User: The target is the antitoxin Xre-like helix-turn-helix domain-containing protein from Ferrovum sp. PN-J185: MNASARNLATKLDSSSVLTKAVARAAERLDISRALLVKILGVSPPTVTRLYNGDYKLDERRKEWEFALLFLRVFRSLDSIFLAAA
The starting nanobody is: QVQLVESGGGLVQAGGTLKLSCAASGSLSDMIEIAWYRQAPGKQRELVASIVANIFIFYADSVKGRFTISKDNAENTLYLRMNSLKPEDTAVYYCKALSDAGFRSRYYWGQGTQVTVSS

Modelled complex:
């Protein structure tokens, strides 16, 4: 019985799932990290942390609304690609 | 001005199954996130399962493999099928929707439905 750092209670919340969804959407669209920096208005180290799971969107900041807009665009594009298949 | 109304809660024995419904007055397909949360007595409200951007599905570790989130756009209803229920699943279950209307995102919450799992 060894409680490691991995066993610390880290609960999923809207911020974490939205952040994970941004990463998955960017990967599916083959968006470069440099472009994602511009889309979200964050630094390159922040994008690295986003892909590593060490970053969480904050609803009080502007990148929250940019992330939601990005996900809306992804949803529309993914819907078009699915219909074309 | 979206209203969310949960139903399907009740008393069930451990190992049992329940299916929760969340009827929405607005279009669920227009929401960037739709989710189930729960709050057990004396605990903070926690995310159980969510659908983001219509296709990305997330589950809390405690419910993976037992719960299934789904939605029906034609019926404008979000579902949570709960299998292999345990006493620790006892909670009020809430439906939540996140609107992405421009730069003015907004949350909507239902009133909740009680789920009680007896041993």
Where do they meet?

Expert: On a helical face, where the target's hydrophobic Leu18, Ala21, Leu68, Leu71 and Phe74 lie among charged residues. All structures and binding changes here are computed predictions, not observations. Numbering is sequential along each chain, not by an antibody scheme. Each step makes substitutions in the working design, the best nanobody so far.

User: Is I55R with F58D, both in CDR2, predicted to be better, worse or a tie?

Expert: Far better, so this becomes the working design. Phe58 lay against the target's Val17, Lys20, Ala21 and Arg24; Asp58 keeps Val17 and forms salt bridges with Lys20 and Arg24. Arg55, like the isoleucine, touches target Phe74, but adds a salt bridge to Asp78, despite nearby Arg28. Charge pairing probably helps, though neither substitution is isolated.

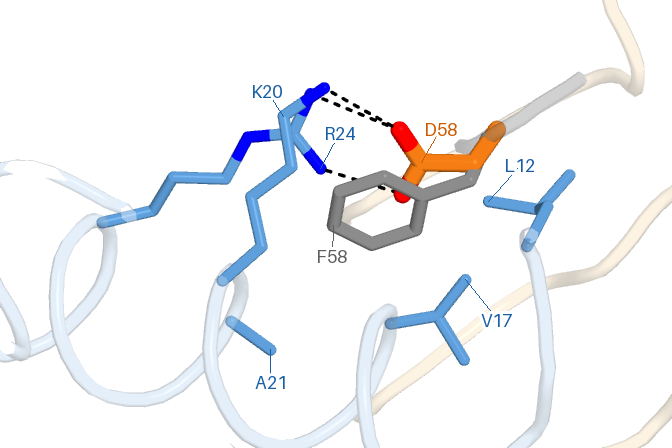
F58D beside target Val17, Lys20 and Arg24, with the old side chain gray, the new one orange and target residues blue. These views use one predicted model apiece and draw its polar contacts as dashes; the text goes by what most predictions agree on, which may be fewer bonds.

User: Is binding lower or higher after M31D in CDR1 and R104Y in CDR3?

Expert: Much lower, by prediction. Residue 31 only grazes target Arg75 either way, and Tyr104 loses the arginine's faint contact with Glu65. Neighboring binder Ser105 also loses its hydrogen bonds to Glu65, which may matter more.

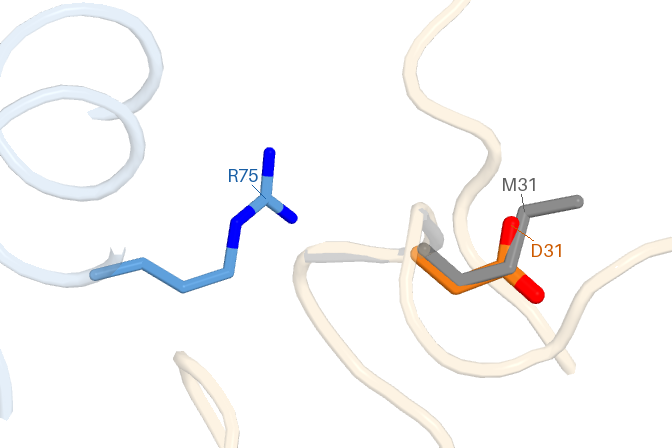
M31D near target Arg75.

User: Do E33R in CDR1 and D100E in CDR3 enhance affinity?

Expert: No, predicted affinity falls sharply. Glu33 hydrogen-bonded to target Ser14, and Asp100 formed a salt bridge with Arg72. The variant cannot be placed reliably, so its contacts offer no explanation.

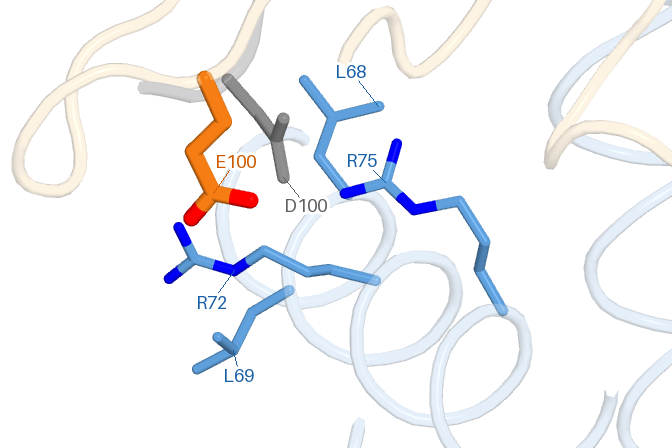
D100E overlaid on the earlier pose, near target Leu68 and Arg72.

User: How would you classify the effect of E33L, D100S and, also in CDR3, Y107N?

Expert: Predicted binding increases, and all three carry forward. Leu33 trades a hydrogen bond to target Ser14 for packing against Ser14 and Leu18, plausibly suiting that hydrophobic patch. Ser100 exchanges the Arg72 salt bridge for a backbone hydrogen bond. Asn107 gives up the tyrosine's bond to Ser14, while the binder's framework Tyr37 gains one.

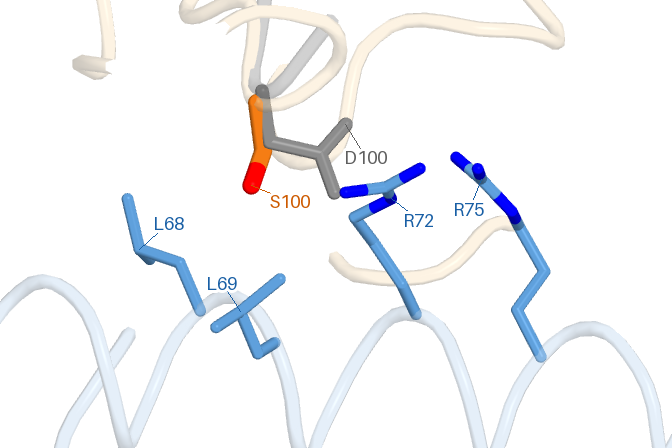
D100S beside target Leu68 and Arg72.

User: Better, worse or a tie for S29G in CDR1, I57V in CDR2 and S100A?

Expert: A predicted tie, leaving the working design unchanged. Gly29 and Ala100 preserve backbone hydrogen bonds to target Arg75 and Arg72, respectively, so the serine hydroxyls seem dispensable. Residue 57 still just brushes Arg24.

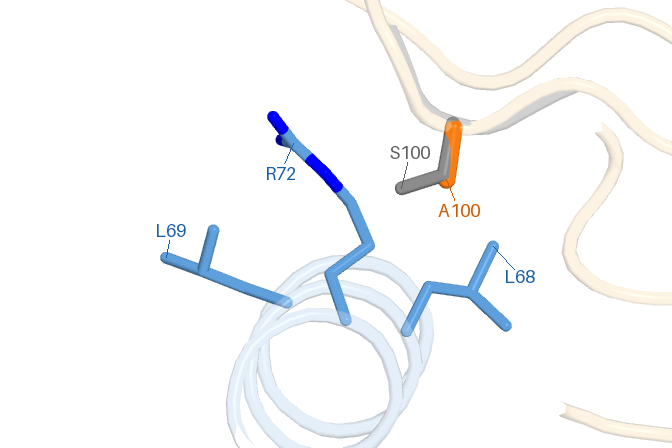
S100A beside target Leu68 and Arg72.

User: Does binding go down or up with M31Y plus V52F and F56Y in CDR2?

Expert: Far down in the model, with no trustworthy pose. Met31's backbone bonded to target Arg75, Val52 nestled against Leu18 and Ala21, and Phe56 covered Ala21, Arg24, Ala25, Arg28 and Phe74. The larger replacements may crowd this surface.

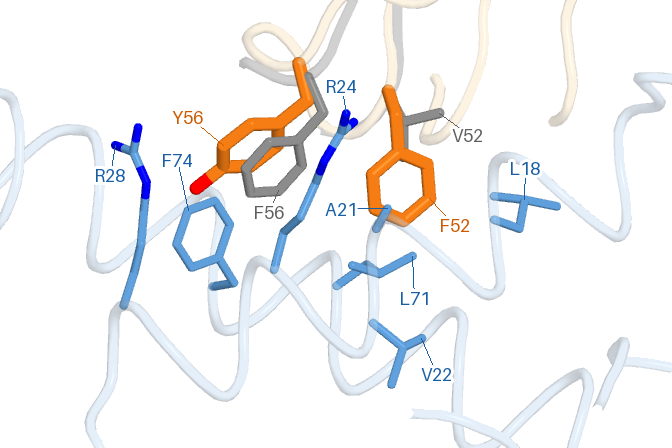
F56Y and V52F overlaid on the earlier pose, near target Leu18, Ala21 and Phe74.

User: Is affinity enhanced by L33H, A53Q in CDR2 and S105R in CDR3?

Expert: No, it is predicted to be greatly diminished. Leu33 touched target Ser14 and Leu18, Ala53 touched Phe74, and Ser105 hydrogen-bonded to Trp64 and Glu65. Bulkier polar groups might not fit, but no dependable structure emerges to show it.

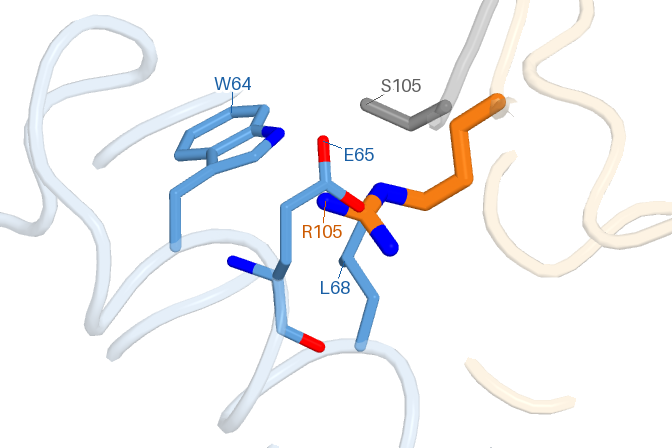
S105R overlaid on the earlier pose, near target Trp64 and Glu65.

User: Do I32V in CDR1 and F56I increase binding, decrease it or leave it unchanged?

Expert: The prediction is a large decrease. Val32 retains the isoleucine's contacts with target Leu71 and Arg72, but Ile56 no longer reaches Ala25 or Arg28, and binder Arg55 leaves Phe74. The broad aromatic ring probably fills this spot better.

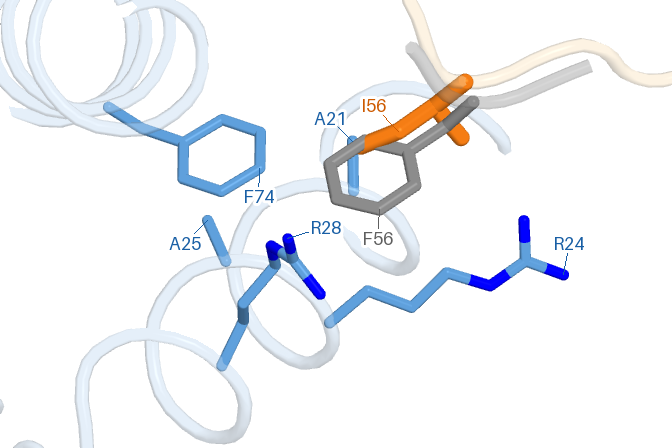
F56I among target Ala21, Ala25, Arg28 and Phe74.

User: How do L33P, R55E and S100N rate together?

Expert: Far worse, as modelled. Glu55 gains a salt bridge to target Arg28 but now faces Asp78 with the same charge. Pro33 shifts from Ser14 and Leu18 to Leu68, and Asn100 bonds to Leu68's backbone while losing Arg72. The binder's Asp30 and Met31 lose their backbone bonds to Arg75, suggesting that proline disturbs CDR1.

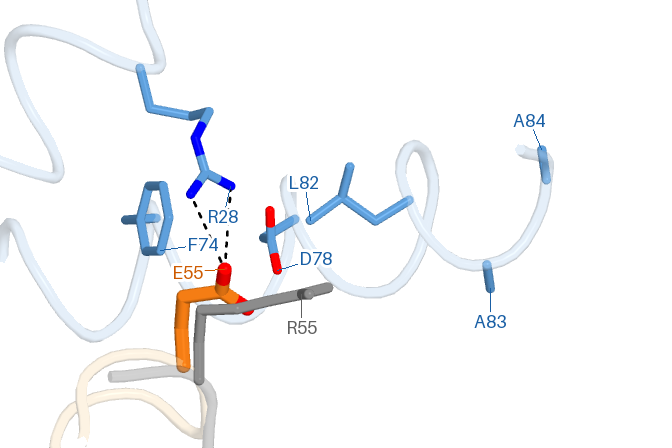
R55E with target Arg28, Phe74 and Asp78.

User: Is binding lower or higher with S50T in CDR2, F56L and R104P?

Expert: Lower, the model predicts. Thr50 firms up a faint contact with target Val17, and residue 104 stays marginal. Leu56, like isoleucine, misses Ala25 and Arg28, again pointing to the ring's value. Hydrogen bonds to target Lys11, Ser14 and Arg75 are also lost.

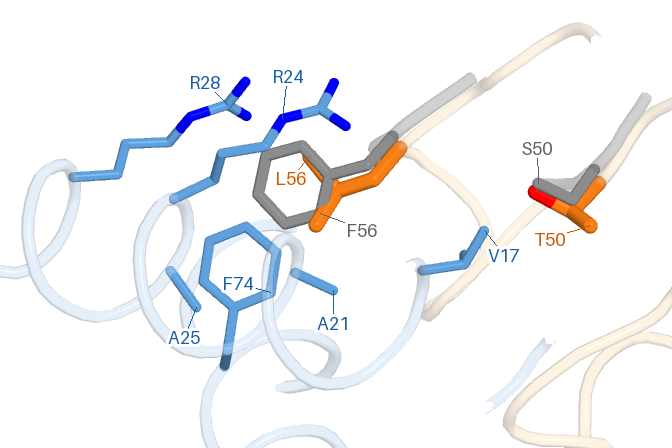
F56L and S50T near target Val17, Ala25, Arg28 and Phe74.

User: Do L33E and R55S improve affinity?

Expert: No, expected affinity drops steeply. Glu33 leaves target Ser14 and Leu18 for Val17, and binder Tyr37 loses its bonds to Ser14. Ser55 reaches Asp78 with a hydrogen bond instead of a salt bridge. Both substitutions plausibly contribute.

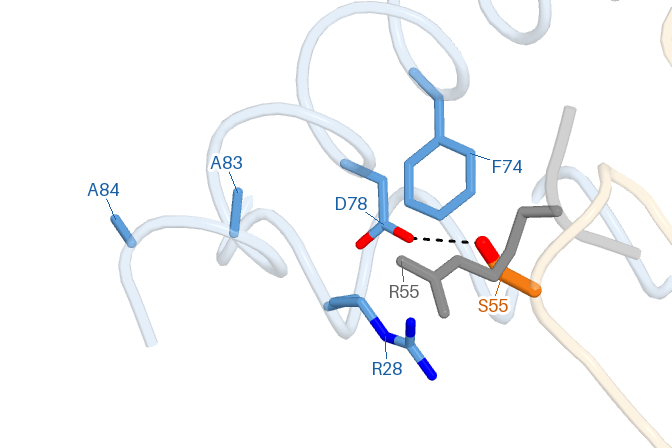
R55S near target Phe74 and Asp78.

User: How do you classify V52T, L98I in CDR3 and S100N?

Expert: As a large predicted decrease. Polar Thr52 loses valine's packing on target Leu18 and Ala21, and Ile98 merely skims Leu68, where leucine sat firmly. Asn100 keeps its contacts and adds a bond to Leu68's backbone, so looser hydrophobic packing looks the likelier cause, along with two lost CDR1 bonds to Arg75.

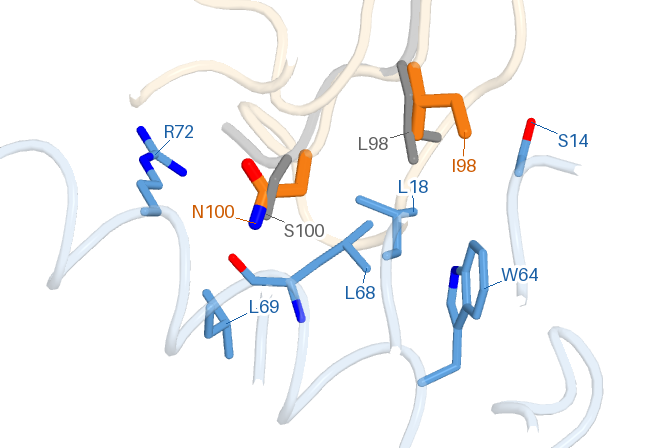
S100N and L98I near target Trp64, Leu68 and Arg72.

User: Which label fits I32M, I57Q and, in CDR3, K96H: better, worse or tie?

Expert: Tie, by prediction, so the working design stays. Met32 keeps target Leu71 and Arg72 and adds Leu68, Gln57 remains peripheral, and His96 loses lysine's hydrogen bond to Ser14. These changes may be minor or may cancel.

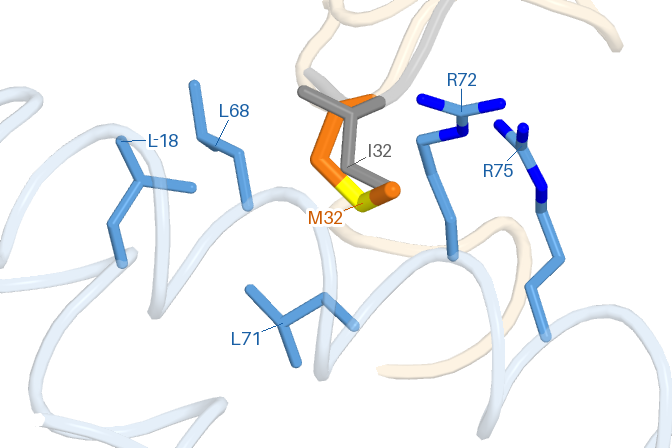
I32M beside target Leu68, Leu71 and Arg72.

User: Does binding fall or rise with V52Y, F56M and D58W?

Expert: It is predicted to fall steeply, and the pose becomes uncertain. Tryptophan cannot make Asp58's salt bridges to target Lys20 and Arg24, methionine lacks Phe56's ring, and tyrosine may be too large beside Leu18 and Ala21.

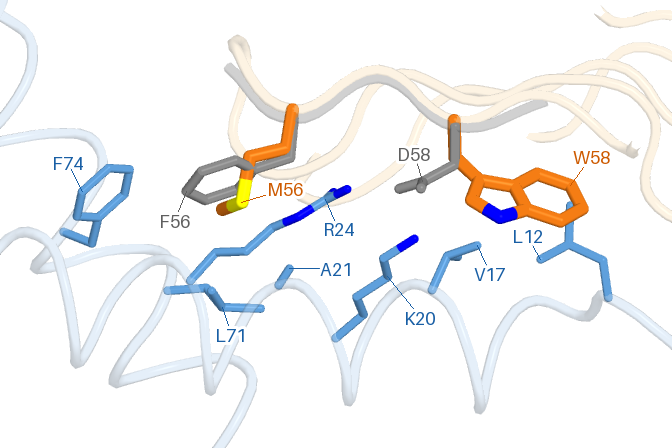
F56M and D58W overlaid on the earlier pose, near target Lys20, Arg24 and Phe74.

User: Is affinity any stronger with A53G and S105N?

Expert: No, it is computed to be weaker. Gly53 lacks the methyl group that touched target Phe74. Asn105 keeps a hydrogen bond to Glu65 and gains contact with Leu68, but loses serine's bond to Trp64 and its backbone bond to Glu65. Either substitution could be responsible.

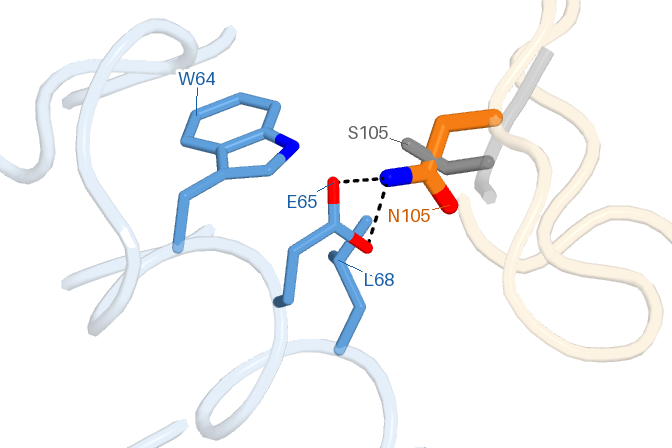
S105N beside target Trp64, Glu65 and Leu68.

User: Is binding increased, decreased or unchanged by I32K, R55Y and R104K?

Expert: Greatly decreased, in the prediction. Lys32 loses target Leu71 and brings positive charge near Arg72, probably an unfavorable pairing, while two CDR1 bonds to Arg75 disappear. Tyr55 hydrogen-bonds to Arg28 but forfeits the Asp78 salt bridge. Residue 104 still hardly reaches Glu65.

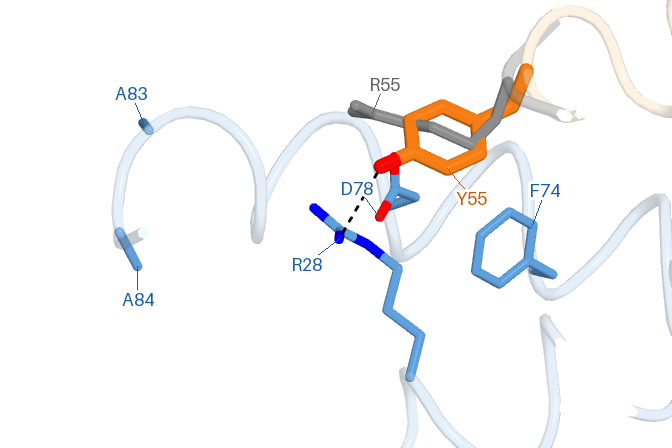
R55Y with target Arg28, Phe74 and Asp78.

User: Which design is best overall?

Expert: The one carrying E33L, I55R, F58D, D100S and Y107N, which has a confidently modelled interface and is predicted to bind far better than the start: QVQLVESGGGLVQAGGTLKLSCAASGSLSDMILIAWYRQAPGKQRELVASIVANRFIDYADSVKGRFTISKDNAENTLYLRMNSLKPEDTAVYYCKALSSAGFRSRNYWGQGTQVTVSS

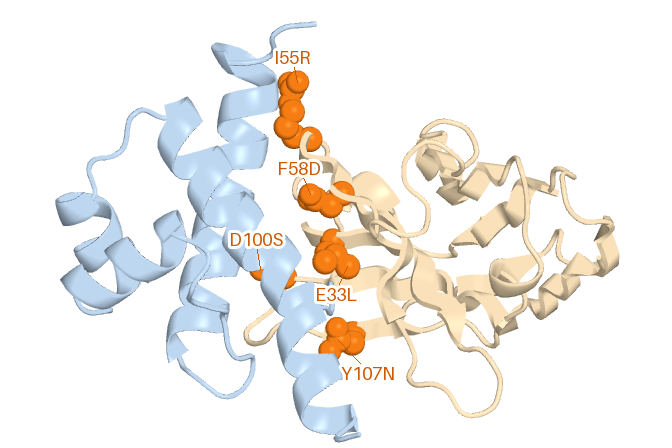
The final complex, with the target pale blue, the binder pale orange and the changed side chains as orange spheres.

User: What does this target want from a binder?

Expert: The predictions favor a hydrophobic center edged by matched charges, though every step changes several residues, so individual roles are inferred. The center uses binder Phe56 over target Ala21, Ala25 and Phe74, small Val52 and Ala53, Leu33 against Leu18, Leu98 against Leu68, and isoleucine or methionine at 32 against Leu71.

At the edge, they favor binder Asp58 facing target Lys20 and Arg24, Arg55 facing Asp78, Ser105 bonding to Trp64 and Glu65, and serine or alanine at 100. The CDR1 backbone should stay bonded to target Arg75, and framework Tyr37 to Ser14.

They argue against replacing the binder's Phe56 or Arg55, putting aromatic or polar side chains at 52, placing charge or proline at 33, or bringing lysine near the target's Arg72.